An arginine reaches out from a strand of histidinol-phosphate transaminase from Amygdaloideae, placing a positive charge beside a patch of aromatic and leucine side chains. A 67-residue minibinder covers this site, mostly with its second and third helices. All structures and binding effects here are computed, not measured.

Target sequence: MVRVGYGAFPLTIIEYLWRAKQPYNVSVAAEVSACAALENPTYLEMVKEALLQERERLYNLVKELPFLNPYPSYSNFILCEVTSGMDAKKLKEDLAKMGVMIRHYNNKELSGYVRISVGKPEHTDVLIDCLKRLS

Starting binder: MSIAEMMIYFRYKLKRLLEAEDYKEGNKVAYYAMTRLEPHEDEYPEEFDKLSKVAALIHLRGVKAAQ

Co-folded model of the target and the binder:
């Protein structure tokens, strides 16, 4: 079993690539590449200004709805608590019938939440319109 | 690294960060992974679902820990 570690062993991993032969090269090389990408300044460049602006807009629009409590986001999605007695799985299903896809997880810890991906502004507008119709 | 291999790699990476309660680093890694991999969800929908769930858990627990 190859141990998968984040950024801890760049020099040591290179030595293992030379010693461990072919079976581990892909996994170890992939880990080194992923670690380098995460520690590289270009990681910050992947955070696009338009995405950040739309994430803030989506957050503020969702916050105005009486049945969603959006959490601050650090990602390309916003996690929202479903409140006011509304069922989170049903909300996902109702939106799907209107052609809007959001994500819900059945595990106990996440079951009261929905995940909304940050997309294009016109997609946000459609989502918010649909959510207002369900309120 | 293939799309499937990246989904698996990041899921385990995020699981270790979740177990370590390193939500700052976990959210940073999740942002990269989700941005890179979500366009490929249709190729490996079950594996992407597993990855996205760990990312959501890191986010939720990070918010609650900050309260």
């Amino acid at each position: 079993m190859v141990r998968v570690g984040y950024g801890a062993f760049p020099l040591t991993i290179i030595e293992y690539l030379w010693r461990a032969k072919q079976p581990y090269n892909v996994s170890v090389a992939a880990e080194v590449s992923a670690c380098a990408a995460l520690e590289n300044p270009t990681y910050l460049e992947m955070v696009k200004e338009a995405l950040l602006q739309e994430r803030e807009r989506l957050y503020n629009l969702v916050k105005e709805l009486p049945f969603l409590n959006p959490y601050p986001s650090y990602s390309n999605f916003i996690l929202c608590e479903v409140t006011s007695g509304m069922d989170a799985k049903k909300l996902k299903e109702d939106l799907a019938k209107m052609g809007v896809m959001i994500r819900h997880y059945n595990n106990k810890e996440l079951s009261g939440y929905v995940r909304i991906s940050v997309g294009k502004p016109e997609h946000t507008d459609v989502l918010i319109d649909c959510l207002k119709r369900l309120s | 690294m293939s799309i499937a291999e990246m989904m698996i790699y990041f899921r385990y990476k995020l699981k270790r960060l979740l177990e370590a309660e390193d939500y700052k680093e976990g959210n940073k890694v999740a942002y990269y992974a989700m941005t890179r991999l979500e366009p490929h969800e249709d190729e490996y929908p079950e594996e992407f679902d597993k990855l996205s769930k760990v990312a959501a858990l890191i986010h939720l627990r990070g918010v609650k820990a900050a309260q």

Each trial edits the working design, the best binder so far, and only improvements are carried forward.

## Trial 1: Position 30

Relative to the starting design, Ala30 to Val is predicted to strongly favor complex formation. On helix 2, alanine only grazes target Ser75, whereas valine rests against target Phe77. A small gain in hydrophobic bulk probably fills space beside the ring, outweighing some packing lost elsewhere. Val30 is kept.

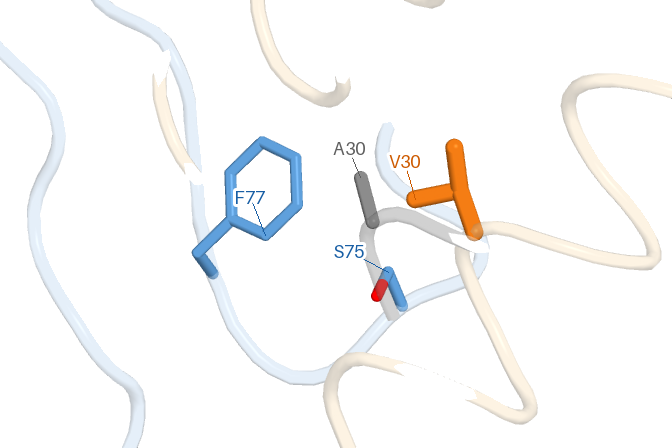
Ala30 to Val, with the old side chain gray, the new one orange, and target Ser75 and Phe77 blue. In every panel, a dashed line is a polar contact in that particular model; the discussion ignores those that don't recur across predictions.

## Trial 2: Positions 31, 52, 53 and 56

Once Tyr31 to Phe, Ser52 to Asp, Lys53 to Glu and Ala56 to Val are made, the predicted interaction is strengthened. Position 31 moves from target Leu44 and Val47 to Leu51 and Ser75. On helix 3, Asp52 retains a hydrogen bond to target Tyr105 and adds salt bridges to Arg103 and Arg115, while Glu53 hydrogen-bonds to target Asn107. Val56 reaches beyond target Leu110 to Phe77, Leu79, Tyr105 and Arg115. Charge pairing and fuller packing may both help, though no edit can be credited alone. All four are kept.

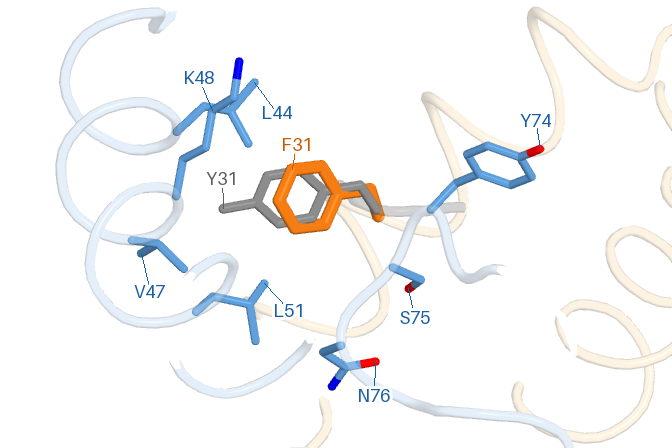
Tyr31 to Phe near target Leu44, Val47, Leu51 and Ser75.

## Trial 3: Position 64

The short version for Lys64 to Arg: no expected change in binding. Lysine brushes target Tyr113, while arginine hydrogen-bonds to it and pairs with target Glu109. These polar contacts may only repay the cost of shedding water. Lys64 stays.

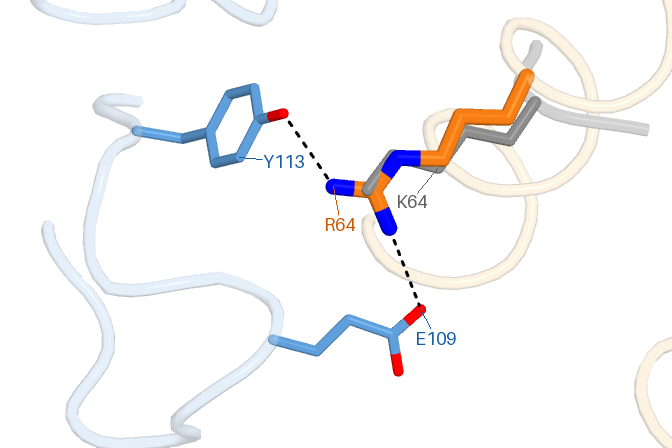
Lys64 to Arg beside target Glu109 and Tyr113.

## Trial 4: Position 38

Relative to the working design, Glu38 to His is predicted to strongly disfavor complex formation. From helix 2, glutamate hydrogen-bonds to target Asn76 and Ser117 and forms a salt bridge with Arg115. Histidine holds only Asn76, suggesting that a mostly neutral ring cannot replace the carboxylate in this network. Glu38 stays.

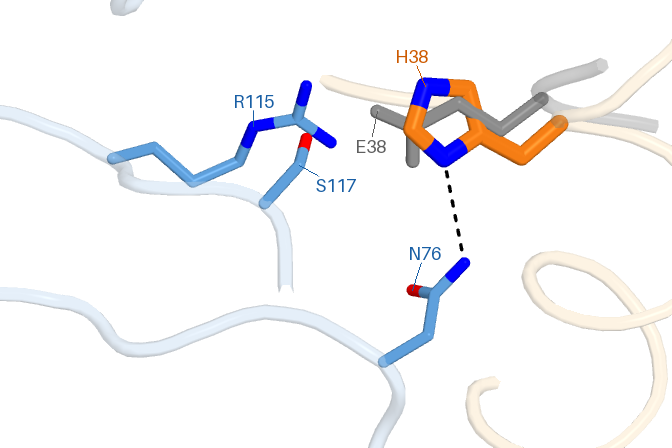
Glu38 to His with target Asn76, Arg115 and Ser117.

## Trial 5: Position 9

Once Tyr9 to Arg is made, the modelled interaction remains about as strong. Tyrosine on helix 1 lies against target Glu31 and Ala34; arginine finds no lasting partner, and the binder shifts. That packing appears dispensable, but the edit brings no gain and is dropped.

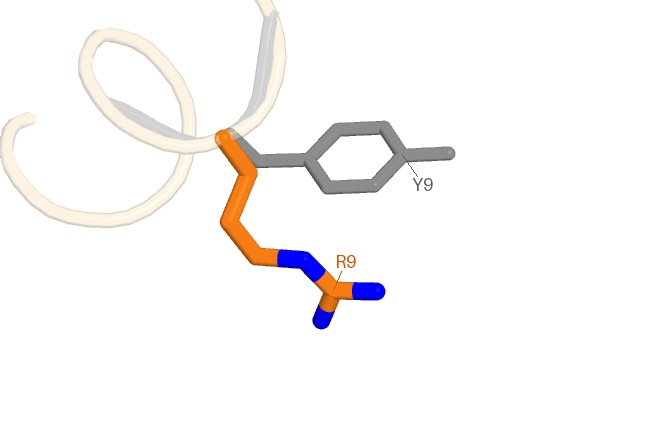
Tyr9 to Arg, with the old binder overlaid on the new pose and no target residue close enough to draw.

## Trial 6: Positions 10, 12, 48 and 57

The short version for Phe10 to Leu, Tyr12 to Glu, Phe48 to Tyr and Leu57 to Lys: worse predicted binding. Position 10 loses its faint touch on target Ala34 and Leu38, and position 12 leaves target Trp18. Tyr48 still meets target Arg103, while Lys57 keeps target Leu110 but not Glu109. The binder moves, and its Glu38 loses the salt bridge to target Arg115, a plausible part of the cost. None is kept.

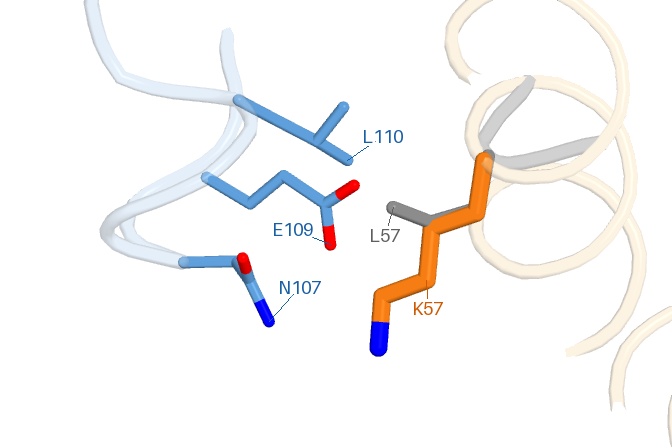
Leu57 to Lys near target Asn107, Glu109 and Leu110, with the old binder overlaid on the new pose.

## Trial 7: Positions 27 and 57

Against the working design, Asn27 to Gln with Leu57 to Glu is computed to sharply disfavor complex formation. Gln27 still lies on target Tyr74. Position 57, however, trades packing against target Glu109 and Leu110 for a negative charge near Glu109. Repulsion is the likelier culprit, though the edits are not separated. Both are discarded.

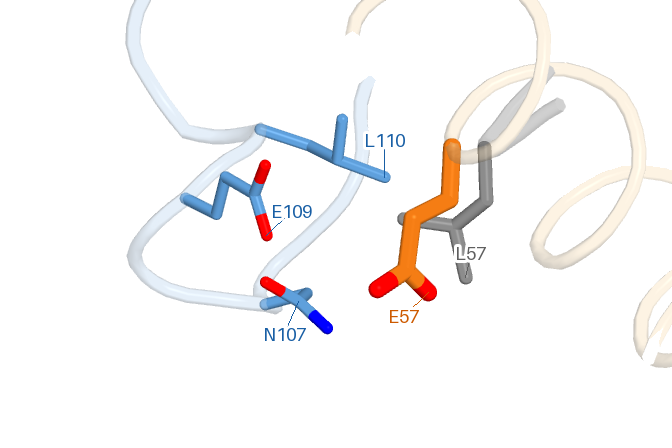
Leu57 to Glu beside target Asn107, Glu109 and Leu110.

## Trial 8: Position 63

Once Val63 to Trp is made, the predicted interaction is preserved. Valine, late in helix 3, touches target Tyr71, and tryptophan also reaches Pro72. The extra surface apparently adds little, so Val63 stays.

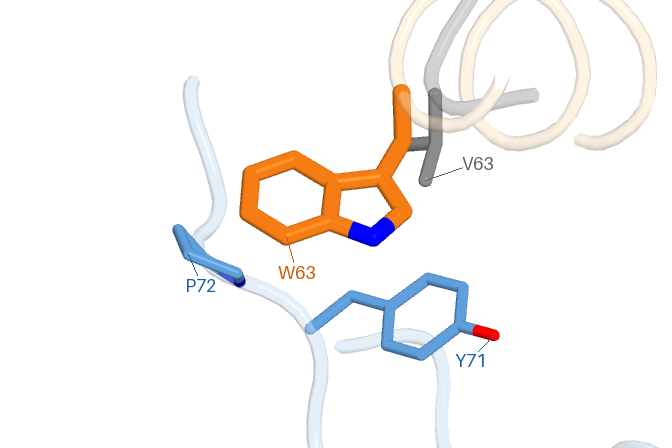
Val63 to Trp with target Tyr71 and Pro72.

## Trial 9: Positions 12 and 30

The short version for Tyr12 to Asn and Val30 to Tyr: much worse expected binding. Asn12 lets go of target Trp18. Tyr30 keeps target Phe77 and hydrogen-bonds to Arg115, but the binder shifts and its Glu38 loses the hydrogen bond to target Asn76. Tyrosine may be too large for the space valine fills, although Asn12 could contribute. Neither is kept.

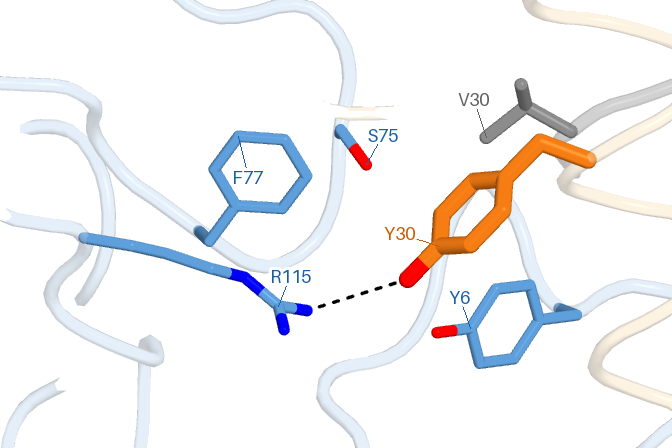
Val30 to Tyr near target Ser75, Phe77 and Arg115, with the old binder overlaid on the new pose.

## Trial 10: Positions 9 and 47

Relative to the working design, Tyr9 to Phe with Glu47 to Val seems to leave modelled complex formation unaffected. In a shifted pose, Phe9 retains target Glu31 but not Ala34. Val47 removes a negative charge near target Glu15 without making a contact of its own. Any relief of repulsion brings no net benefit, and both edits are dropped.

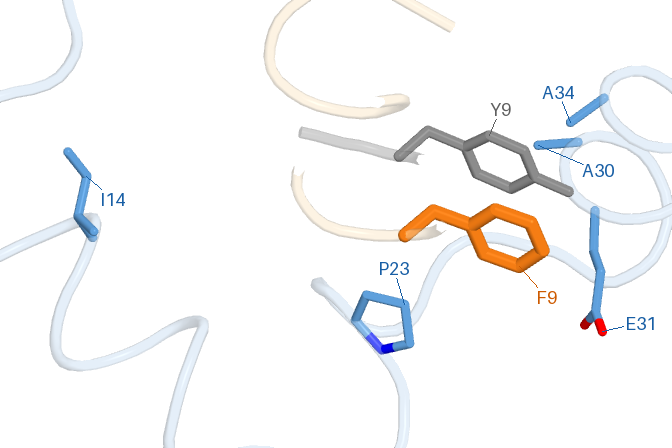
Tyr9 to Phe near target Ala30, Glu31 and Ala34.

## Trial 11: Positions 40 and 59

Once His40 to Tyr and His59 to Asn are made, the computed interaction is strengthened. Loop position 40 has no persistent target contact before or after. Asn59 preserves the hydrogen bond to the backbone of target Pro72 and the packing against Phe77, but gives up Tyr74 and Leu79. Elsewhere, binder Met6 gains target Ala34 and Leu38, and binder Arg36 also meets Leu38. The smaller side chain may let the binder settle differently, but the local contacts do not explain the gain. Both edits are kept.

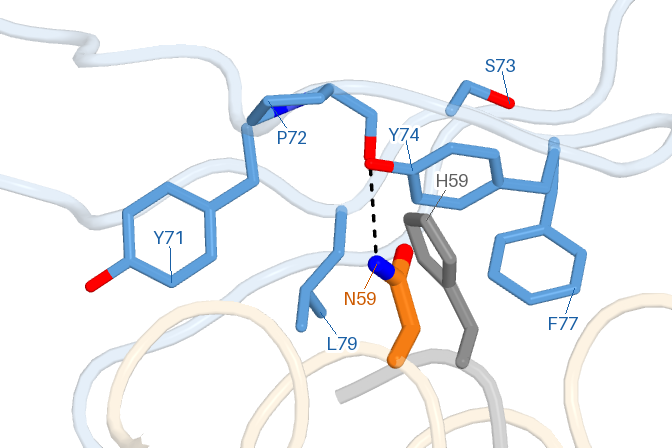
His59 to Asn among target Pro72, Tyr74, Phe77 and Leu79.

## Trial 12: Position 6

The short version for Met6 to Glu: no predicted change in binding. The binder shifts, and position 6 loses its hydrophobic contact with target Ala34 and Leu38. That newly acquired packing therefore seems to contribute little. Met6 stays.

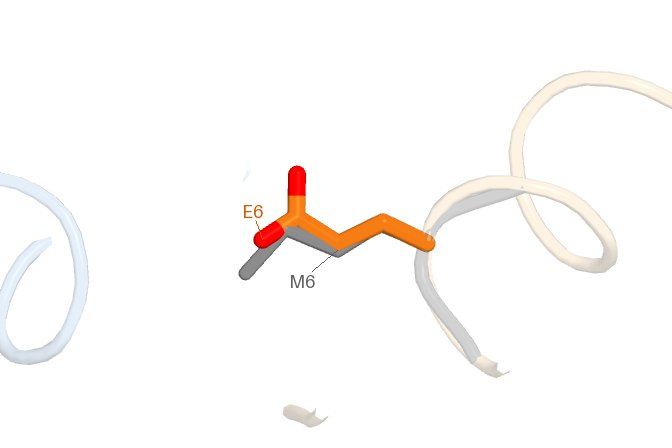
Met6 to Glu, with the old binder overlaid on the new pose and no target residue close enough to draw.

## Trial 13: Position 6 again

Compared with the working design, Met6 to Lys is predicted to leave complex formation unaffected. The binder again moves, and position 6 leaves target Ala34 and Leu38. When opposite charges fare alike, a position is probably peripheral. The edit is dropped.

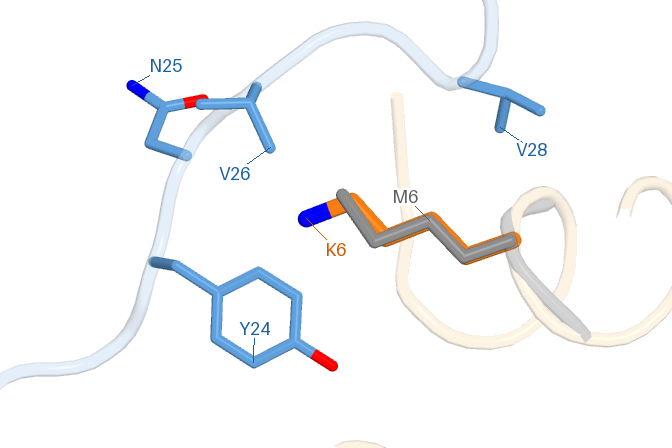
Met6 to Lys near target Tyr24, Asn25, Val26 and Val28, with the old binder overlaid on the new pose.

## Trial 14: Positions 9 and 47 again

Once Tyr9 to Phe and Glu47 to Arg are made, the modelled interaction holds level. In the current working design, Tyr9 hydrogen-bonds to target Glu31; phenylalanine lacks the hydroxyl and loses contact as the pose changes. Neither residue at 47 engages the target steadily. Both positions look tolerant, and neither edit is kept.

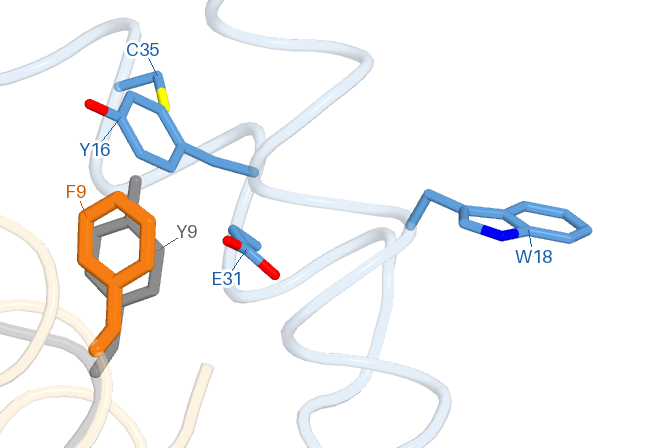
Tyr9 to Phe with target Trp18, Glu31 and Cys35.

## Trial 15: Positions 1, 12, 32 and 38

The short version for Met1 to Trp, Tyr12 to Trp, Tyr32 to Arg and Glu38 to Asp: worse expected binding. In an altered pose, Trp1 exchanges target Ala34 for target Phe9 and Ala30, and Trp12 loses target Arg19. Arg32 turns a hydrogen bond with target Glu39 into a salt bridge. Asp38 still pairs with target Arg115 but misses Asn76 and Ser117, so its shorter reach may be part of the cost. All four are discarded.

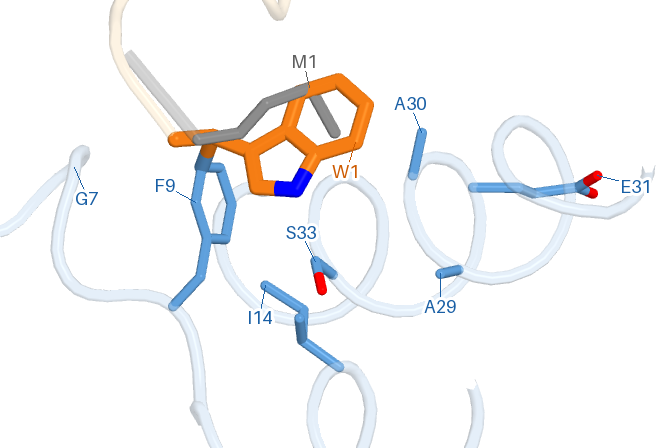
Met1 to Trp near target Phe9 and Ala30, with the old binder overlaid on the new pose.

## Trial 16: Positions 6 and 27

Relative to the working design, Met6 to Gln with Asn27 to Glu leaves predicted complex formation about the same. The binder shifts and Gln6 gives up target Ala34 and Leu38. Glu27 lies against target Tyr74 as asparagine does, suggesting that this contact needs no particular polar group. Neither is kept.

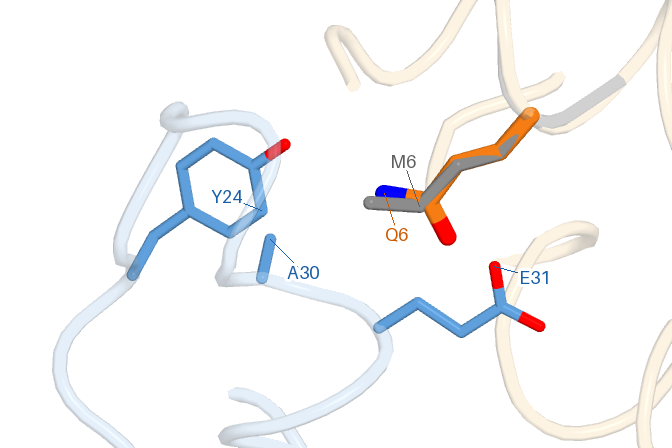
Met6 to Gln near target Tyr24, Ala30 and Glu31, with the old binder overlaid on the new pose.

## Trial 17: Positions 57 and 59

Once Leu57 to Lys and Asn59 to His are made, the predicted interaction is undermined. Lys57 only skims target Glu109 and Leu110, forming no salt bridge despite its complementary charge. His59 regains target Tyr74 and Leu79. The cost could lie in the lost leucine packing, the bulkier histidine or both. Leu57 and Asn59 stay.

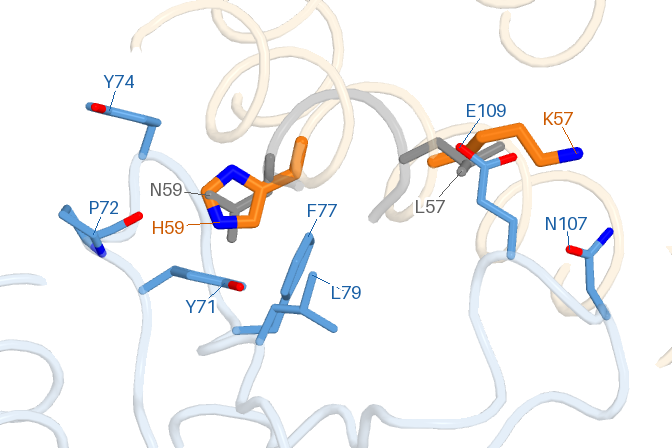
Asn59 to His and Leu57 to Lys with target Pro72, Tyr74, Phe77, Leu79 and Glu109.

## Trial 18: Positions 6, 49, 59 and 66

The short version for Met6 to Lys, Asp49 to Glu, Asn59 to Gln and Ala66 to Glu: worse computed binding. As the binder moves, Glu49 loses the salt bridge to target Arg103, and Gln59 keeps target Phe77 but loses the bond to the Pro72 backbone. Lys6 is neutral alone and position 66 has no lasting target partner, so suspicion falls on the lengthened side chains at 49 and 59. None is kept.

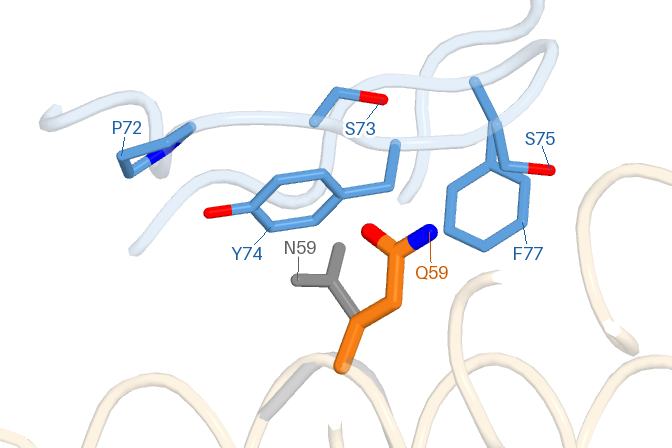
Asn59 to Gln near target Pro72, Tyr74 and Phe77, with the old binder overlaid on the new pose.

## Trial 19: Positions 34, 38, 46 and 60

Against the working design, Met34 to Val, Glu38 to Asp, Glu46 to Leu and Leu60 to His are predicted to disfavor complex formation. The pose changes, with position 34 still in marginal contact and 46 still without a partner. This time Asp38 keeps target Asn76 but loses Ser117 and Arg115, while His60 loses target Leu79. An incomplete polar network and poorer hydrophobic packing may both contribute. All four are discarded.

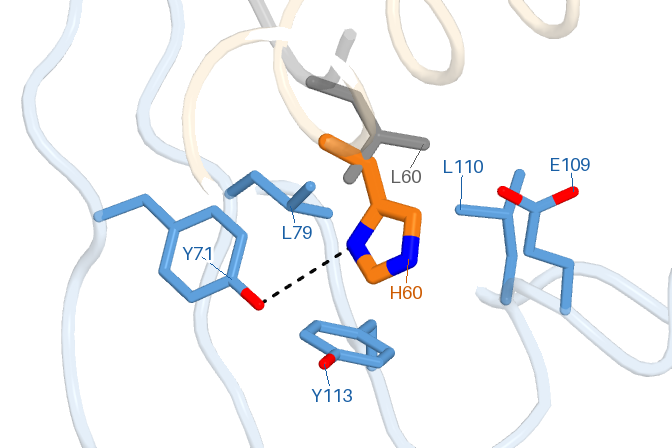
Leu60 to His among target Tyr71, Leu79, Leu110 and Tyr113.

## The resulting design

The best design carries Ala30 to Val, Tyr31 to Phe, His40 to Tyr, Ser52 to Asp, Lys53 to Glu, Ala56 to Val and His59 to Asn. It is predicted to bind far better than the start, with a confidently modelled interface.

Final binder: MSIAEMMIYFRYKLKRLLEAEDYKEGNKVVFYAMTRLEPYEDEYPEEFDKLDEVAVLINLRGVKAAQ

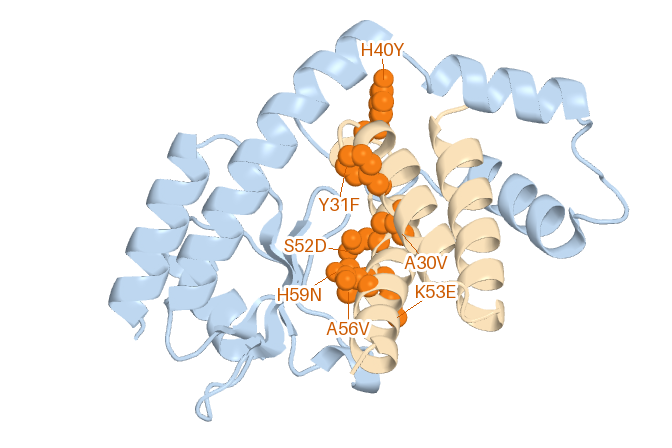
The final complex, with the target pale blue, the binder pale orange and side chains that differ from the start as orange spheres.

## What this target wants

The predictions favor compact hydrophobic side chains over target Phe77, Leu79 and Leu110. Binder Val30 is the one gain isolated by a single edit. Val56, Leu57 and Leu60 complete that surface, and binder Phe31 rests on target Leu51.

They also favor acids of the appropriate length facing target Arg103 and Arg115. Binder Glu38 spans target Asn76, Arg115 and Ser117 as neither histidine nor aspartate does, and binder Glu41, Asp49 and Asp52 supply further salt bridges. At binder position 59, a short amide bonding to the backbone of target Pro72 appears preferred, though it is never tested alone.

The predictions argue against histidine at binder position 38. Less certainly, because these edits come in groups, they disfavor aspartate there, a large ring at 30, either charge at 57, histidine at 60 and longer side chains at 49 and 59. The substitutions tried at 6, 9, 47, 63 and 64 make little predicted difference, even when they add contacts.